User: The target is a ClbS/DfsB family four-helix bundle protein from Halolactibacillus.

Target sequence: MVKPKTKETLIEQAHRQFNQMFNMLEGLSSEDKMTAFSFDKPKSDQAAHWTRDKNLRDIYIHLYEWHKLLINWLTTNLNNQSSAFLPNAYNWKTYGDMNMMFWEKHQITSYDHAEKMLKNSHREVMDLIANLDEKGLFEKGFYDWSGTTSIGSYCVSATCSHYEWAMNKMKRHRKKVLS

Starting binder: SLTEEEERQIEDIDRRLSEREDPAIVGFIIMQLEGGKKLASVLAYLESNANVVRENAELIRMLREFKRELGE

Co-folded model of the target and the binder:
């Protein structure tokens, strides 16, 4: 995946990847969409998310929660109230514990509800991006609360990068259930 | 302030990490590099926690390889 570096390419690519993700799944039955993953993990890949995410609902929740981190961070800081991107209880060494907390919190959330939550959060993220200009999005250090990088990098991470990651798992699930 | 070659190196690292790893931690690593931090510094930060090393062994191996490739 080539990461977008402009507002226009970010918006186009994020919407395109989001739509591709759901178009792939619309070819599956309701039963297949709710079936637990049974695909083989990459042999050399022991990343925790291969164990954490049991089904499509868990993927939707993970995407949704990372959208919410972004939305809260953007709206709080753009409203001149200080906030770090990760909640105070976590840091980039303990982000995996945060992801497990998100996973556990939503084990009672239905597939259909998680899907609606994700579609709504994508729209909210895209609305926020649309209201920022090119400099605000992609000039490094334009906002001091993004440190030495741009808030566009955070937006790309929570959208394009996460959608690419999600589609890789969805493709493996689709291949397995259609085989 | 990053050169074109540095940007290409970061894009290559991003692609190679993204094929295997959680986009959240990949995003963090790439943001640090794009902001001008050395790969060695990002690796040292992550390696300082024994749980991170144990739970993310493949990530740590890849970062060590990248550090060698960059001559750091």
């Amino acid at each position: 995946m080539v990461k977008p570096k402009t507002k226009e390419t970010l918006i186009e690519q994020a919407h395109r990847q989001f739509n591709q993700m759901f178009n792939m799944l619309e070819g599956l039955s309701s039963e297949d969409k709710m079936t637990a993953f049974s695909f083989d993990k990459p042999k050399s890949d022991q990343a925790a998310h291969w164990t954490r995410d049991k089904n499509l609902r868990d993927i939707y929740i993970h995407l949704y929660e990372w959208h919410k981190l972004l939305i809260n961070w953007l709206t709080t800081n753009l409203n001149n109230q200080s906030s770090a991107f990760l909640p105070n209880a976590y840091n980039w060494k303990t982000y995996g514990d945060m992801n497990m907390m998100f996973w556990e919190k939503h084990q009672i959330t239905s597939y259909d509800h998680a899907e609606k939550m994700l579609k709504n959060s994508h729209r909210e993220v895209m609305d926020l991006i649309a209201n920022l200009d090119e400099k605000g999005l992609f000039e490094k250090g334009f906002y001091d609360w993004s440190g030495t990088t741009s808030i566009g990098s955070y937006c790309v991470s929570a959208t394009c990068s996460h959608y690419e990651w999600a589609m890789n798992k969805m493709k493996r699930h689709r291949k397995k259930v259609l085989s | 302030s990053l050169t074109e070659e540095e940007e290409r190196q970061i894009e290559d690292i991003d692609r190679r990490l993204s094929e295997r790893e959680d986009p959240a931690i990949v995003g963090f690593i790439i943001m640090q590099l794009e902001g001008g931090k050395k790969l060695a510094s990002v690796l040292a930060y992550l390696e300082s926690n024994a749980n991170v090393v144990r739970e993310n062994a493949e990530l740590i191996r890849m970062l060590r390889e990248f550090k060698r490739e960059l001559g750091e």

All structures and binding outcomes here are computed predictions, not measurements.

After M31->D + S48->A, does the binder hold the target more or less avidly?

Expert: Far less avidly, by prediction, so the starting binder remains the reference. Its M31, in helix 2, nestles against the target's T149, S153 and Y154. Aspartate hydrogen-bonds to S153 but leaves Y154, and the binder's E34 loses its backbone hydrogen bond to target K140. In helix 3, alanine gives up serine's hydrogen bond to target K93, though binder N49 gains one to that residue's backbone. Lost hydrophobic contact may matter, but neither change is isolated.

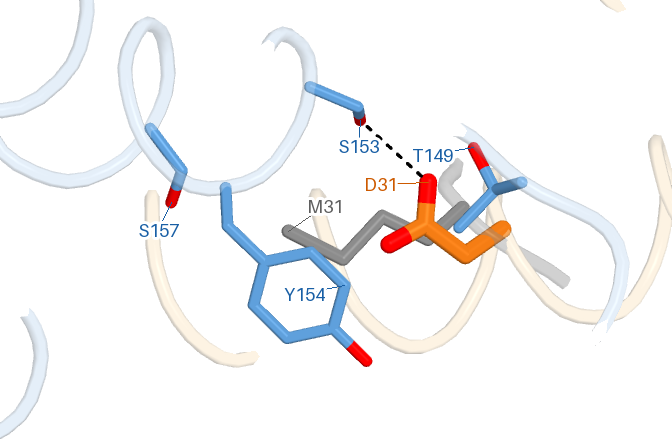
M31->D near target T149, S153, Y154 and S157, with the old side chain gray, the new one orange and target residues blue. The close-ups each come from a single predicted structure, whose polar contacts are dashed; some don't hold up in repeat predictions, and the text doesn't count them.

User: True or false: D14->E would outperform the reference in binding.

Expert: False, the two are predicted to tie. Either acid at this helix 1 position forms a salt bridge with the target's K3. Glutamate sits less snugly, while binder E34 gains a bridge to the same lysine. The reference stays.

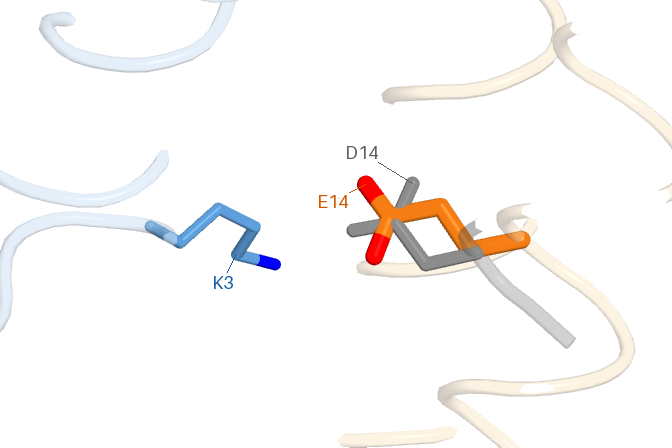
D14->E beside target K3.

User: Is E34->R a gain, a loss or neutral for binding?

Expert: A predicted loss. Arginine in helix 2 keeps the backbone hydrogen bond to the target's K140 but drops the bond to S153. It also brings positive charge near that lysine, which may add to the cost.

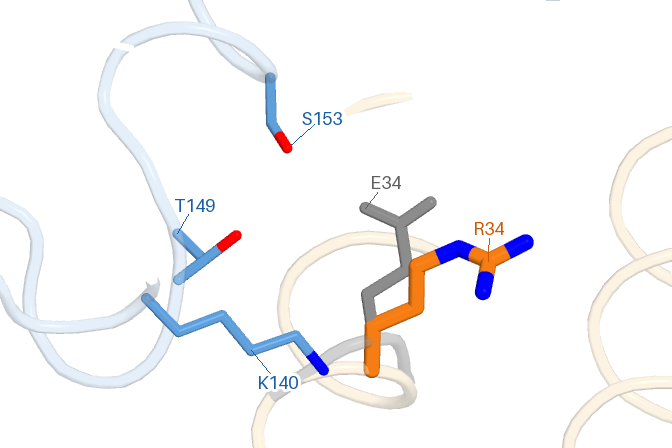
E34->R with target K140, T149 and S153.

User: After E19->R + D22->I, is binding more or less avid?

Expert: Far less avid in the prediction, which yields no reliable arrangement of the complex. The binder's E19, in helix 1, has no lasting target contact, but its loop residue D22 rests against target H49 and pairs with R52. Isoleucine cannot form that salt bridge, a plausible cause, though the arginine may contribute.

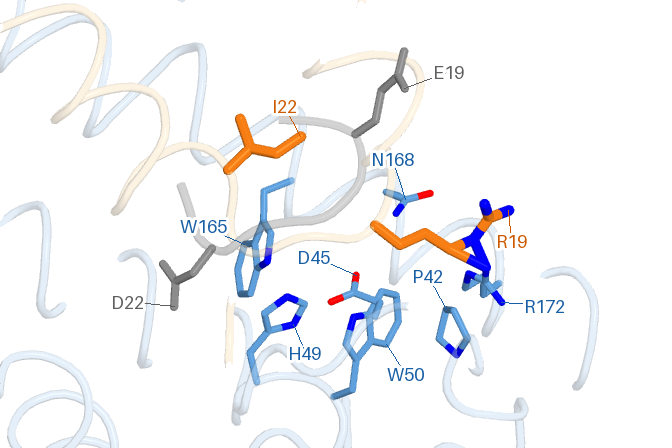
E19->R + D22->I with target P42, D45, H49, W50, W165, N168 and R172.

User: True or false: G35->T would bind better than the reference.

Expert: False, it is expected to fall far short. The glycine in helix 2 only grazes the target's T148. Threonine presses against it, and neighbouring binder E34 loses its backbone bond to target K140. There may be too little room here for a side chain.

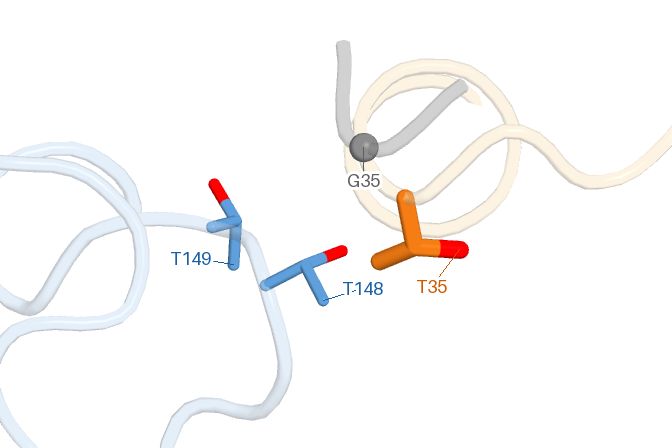
G35->T next to target T148 and T149.

User: How would you label E58->D: gain, loss or neutral?

Expert: Neutral, as modelled, so it is not kept. In helix 5, the glutamate brushes the target's S44 and Q46, while the shorter aspartate lies against D45. This position seems peripheral.

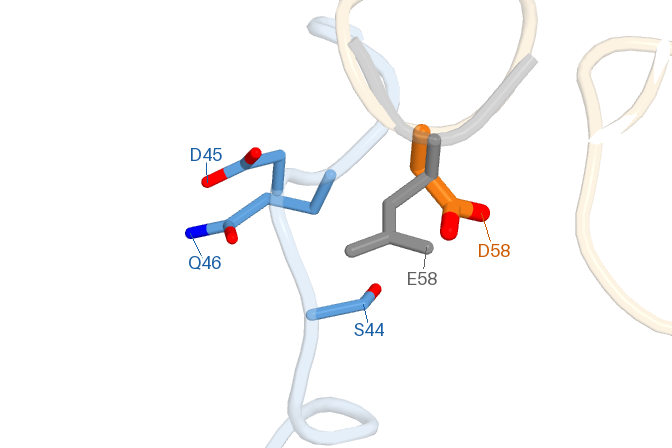
E58->D near target S44, D45 and Q46.

User: Does E11->L make the binder more or less avid?

Expert: Apparently neither; predicted binding is unchanged, and the reference stands. Leucine in helix 1 gives up a salt bridge to the target's K5 and finds no stable replacement. The bridge seems dispensable, as solvent-exposed ion pairs often are.

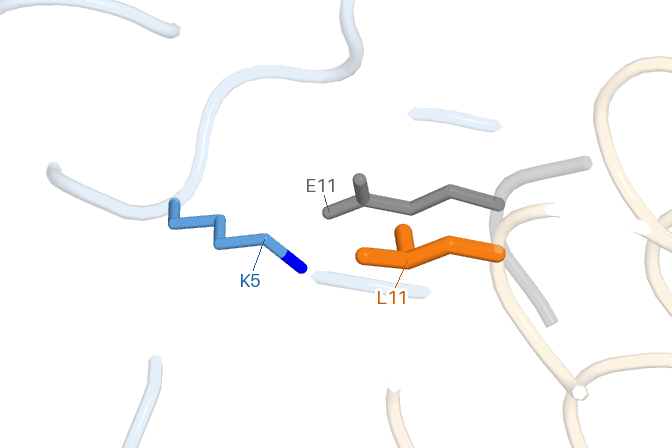
E11->L beside target K5.

User: True or false: L46->R would beat the reference.

Expert: False, it is predicted to bind far worse, with no dependable placement on the target. L46, in helix 3, only skims the target's W92, so direct contact hardly explains this. The leucine may support the binder's own core, where a charge would be disruptive.

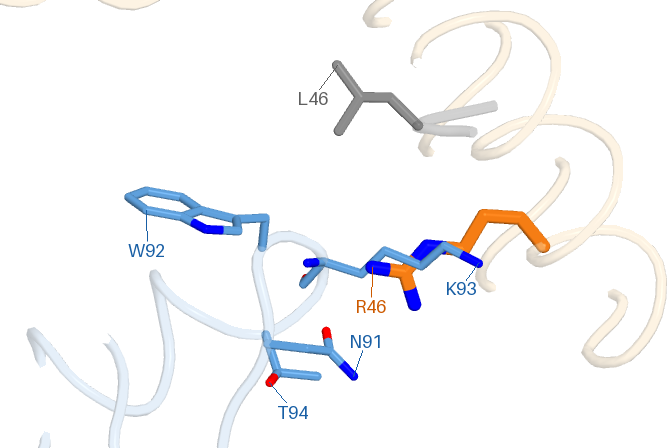
L46->R, laid onto the earlier design's pose, with target N91, W92, K93 and T94.

User: Gain, loss or neutral for I30->Q + E58->D?

Expert: Neutral in the prediction, and neither is kept. In helix 2, I30 has no persistent target contact, whereas glutamine lies along the target's K3 and hydrogen-bonds to it. D58 just brushes target S44. Since E58->D alone is also neutral, the new bond seems to add little.

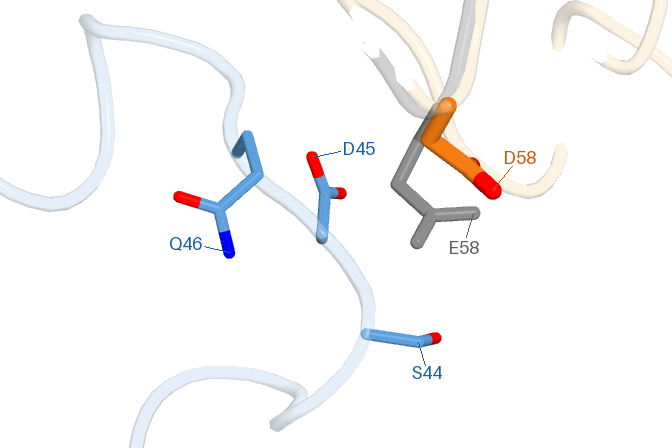
E58->D with target S44, D45 and Q46.

User: With D14->S + E34->M, is the target bound more or less avidly?

Expert: Far less avidly, the prediction suggests. Serine reduces the salt bridge with the target's K3 to a hydrogen bond. Methionine loses glutamate's bonds to target K140 and S153, keeping only a glancing contact with K140. This fits the earlier cost of replacing E34, but the changes cannot be separated.

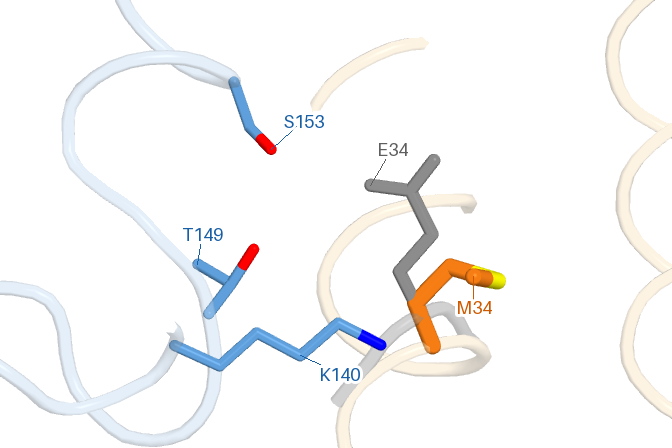
E34->M near target K140, T149 and S153.

User: True or false: E55->R would outperform the reference.

Expert: False, a tie is expected, and the reference holds. The glutamate in helix 4 grazes the target's Q46, while arginine forms a salt bridge with D97. The cost of shedding water may offset that attraction.

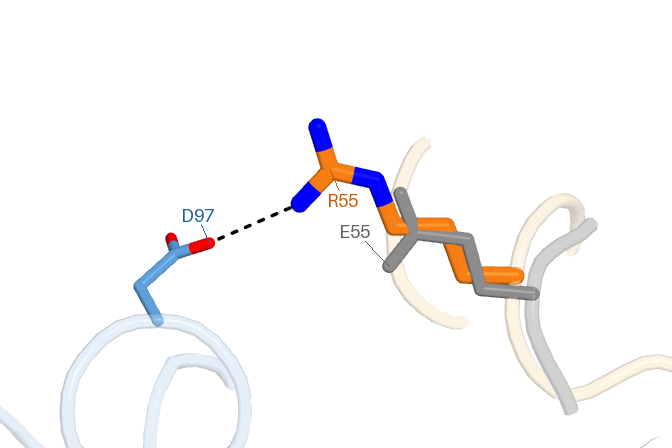
E55->R beside target D97.

User: Which label fits M31->F + G35->Y: gain, loss or neutral?

Expert: A large predicted loss. Phenylalanine keeps contact with the target's T149 and Y154 but not S153. Tyrosine leans on target G147 and T148, with a backbone hydrogen bond to T148, yet binder E34 again loses its bond to K140. Crowding at binder position 35 would fit the threonine result too, though phenylalanine may share the blame.

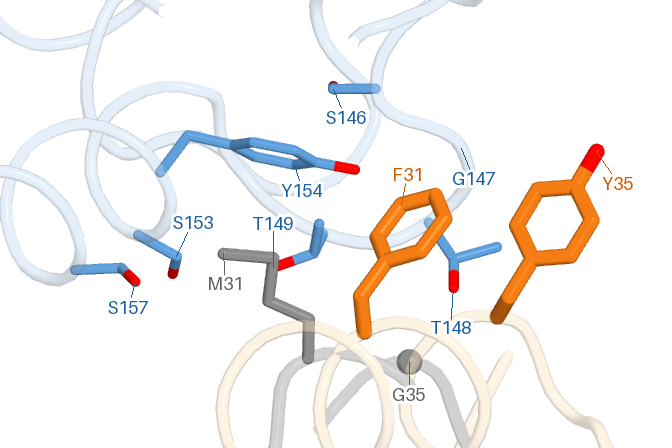
M31->F + G35->Y with target S146, G147, T148, T149, S153, Y154 and S157.

User: After R20->Y, is binding more or less avid?

Expert: More avid, by prediction, and this mutant becomes the reference. The arginine in helix 1 hydrogen-bonds to the target's S44. Tyrosine instead settles against P42 and makes backbone hydrogen bonds with target H49 and W50. Aromatic rings pair well with proline, which may seat this end of the helix more firmly.

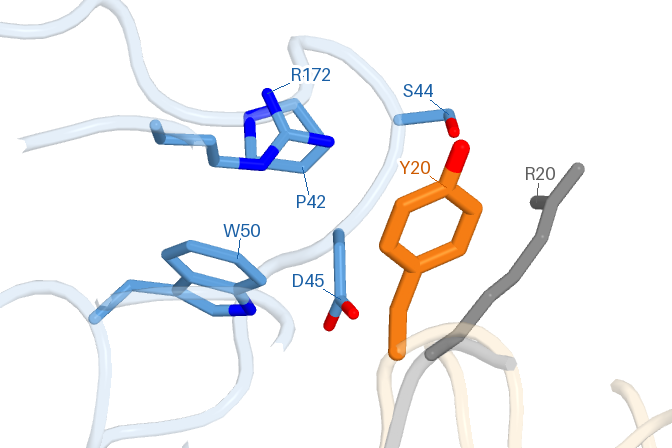
R20->Y with target P42, S44, D45, W50 and R172.

User: True or false: I25->W + N56->L would bind better than the reference.

Expert: False, it is predicted to do far worse, and its position on the target becomes uncertain. The binder's I25, in helix 2, fits against target Y95, which its loop residue N56 lightly touches. Tryptophan may be too bulky, or leucine may disturb the loop; the contacts cannot say which.

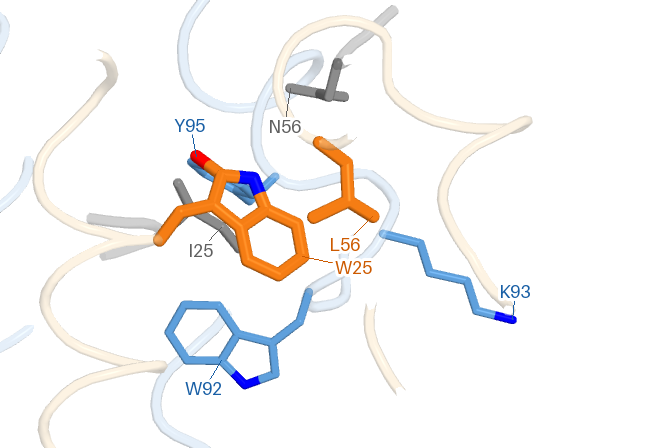
I25->W + N56->L near target W92, K93 and Y95.

User: Is V52->F a gain, a loss or neutral?

Expert: A predicted gain, and it joins Y20 in the reference. Valine in helix 4 contacts the target's K93, while phenylalanine reaches Y95 as well. The broader nonpolar contact probably outweighs binder Y45 slipping off target W92.

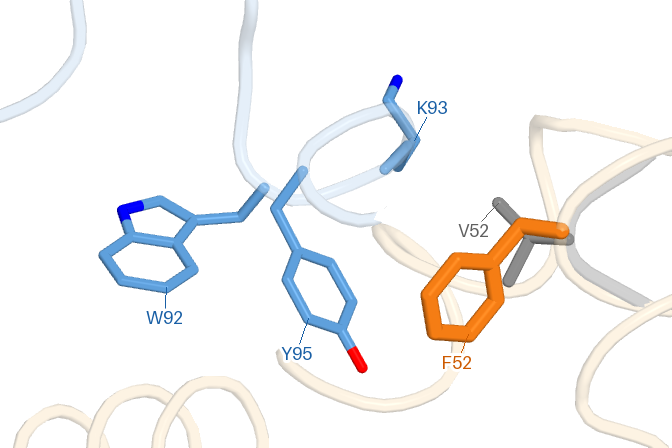
V52->F with target W92, K93 and Y95.

User: Does E11->L + F52->D bind more or less avidly?

Expert: Less avidly, as modelled. Leucine again drops the bridge to the target's K5. Aspartate abandons target K93 and Y95 and puts negative charge near D97. Since E11->L alone is neutral on the starting binder, losing the ring and adding repulsion is the likelier cause.

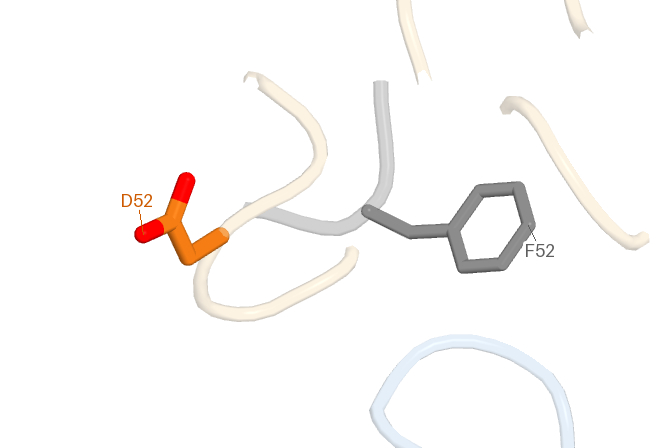
F52->D, with the old binder laid onto the new pose and no target residue close enough to draw.

User: True or false: E11->K + S48->D would outperform the reference.

Expert: False, they are predicted to finish level, so neither change is kept. Lysine replaces the bridge to the target's K5 with a like-charge approach, while aspartate turns the hydrogen bond with target K93 into a salt bridge. The effects may cancel, or both may be small.

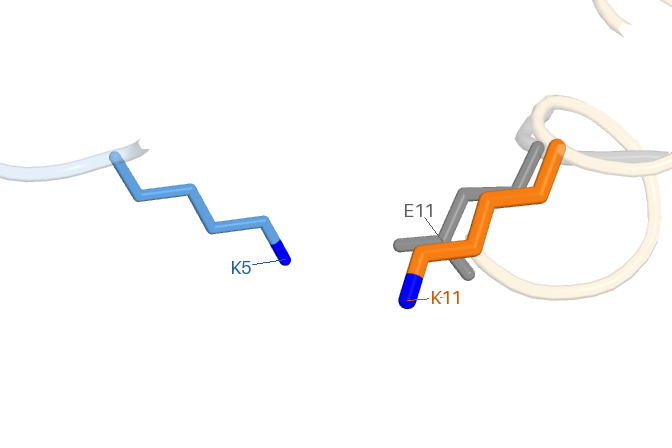
E11->K beside target K5.

User: Gain, loss or neutral for G27->D + N49->S?

Expert: A predicted gain, and both enter the reference. The glycine in helix 2 scarcely reaches the target's S157. Aspartate fits against it, hydrogen-bonds to target S157 and S161, and forms a salt bridge with K3. At binder loop position 49, serine contacts target K93 as asparagine does. The new polar network is the likelier source, though neither change is tried alone.

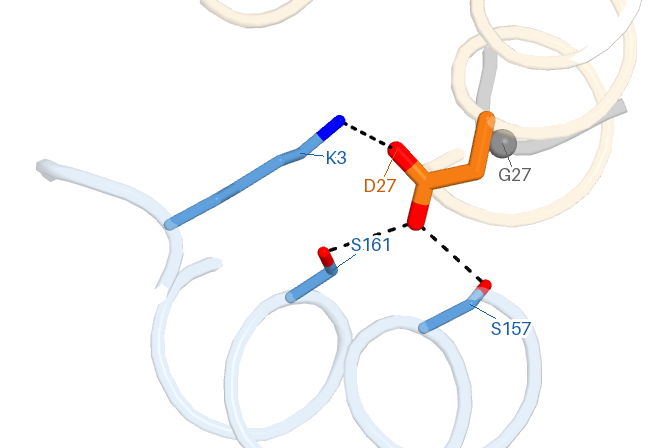
G27->D with target K3, S157 and S161.

User: Which design comes out best, and what does this target want?

Expert: The best carries R20->Y + G27->D + N49->S + V52->F. It is predicted to bind far better than the start, with a confidently modelled interface.

Final binder: SLTEEEERQIEDIDRRLSEYEDPAIVDFIIMQLEGGKKLASVLAYLESSANFVRENAELIRMLREFKRELGE

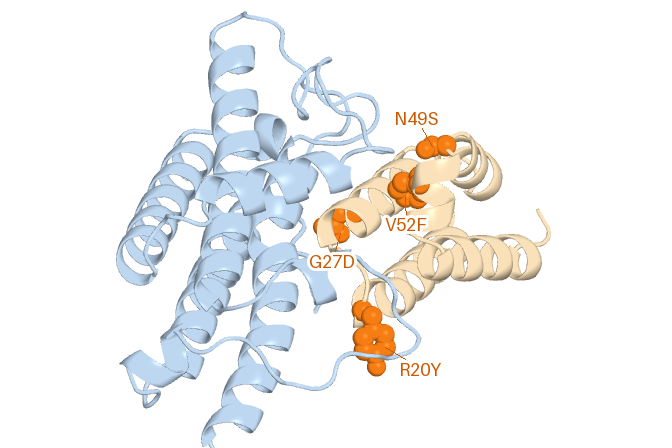
The final complex, with the target pale blue, the binder pale orange and side chains that differ from the start as orange spheres.

The predictions favor a largely nonpolar face on binder helix 2. Its P23 meets target S161, H162 and W165; A24 meets W66 and Y95; I25 meets Y95; F28 meets W92; and M31 meets T149, S153 and Y154. P23, A24 and F28 are never varied, so their importance is inferred from contacts.

Around that face, the predictions favor aromatic rings at binder position 20, against target P42, and at 52, against target K93 and Y95. Acids appear to suit binder position 27, between target K3 and the serines; 14, near K3; and 34, near K140. The binder's Y45, S48 and S49 also gather around target K93, while its positions 11, 55 and 58 tolerate the substitutions tried.

The predictions argue against replacing the binder's G35 with larger residues, putting arginine at 34 or 46, and probably placing an acid at 52. Its D22, I25 and M31 are safest left alone, though the evidence comes from paired changes. An extra salt bridge or hydrogen bond does not by itself ensure better predicted binding.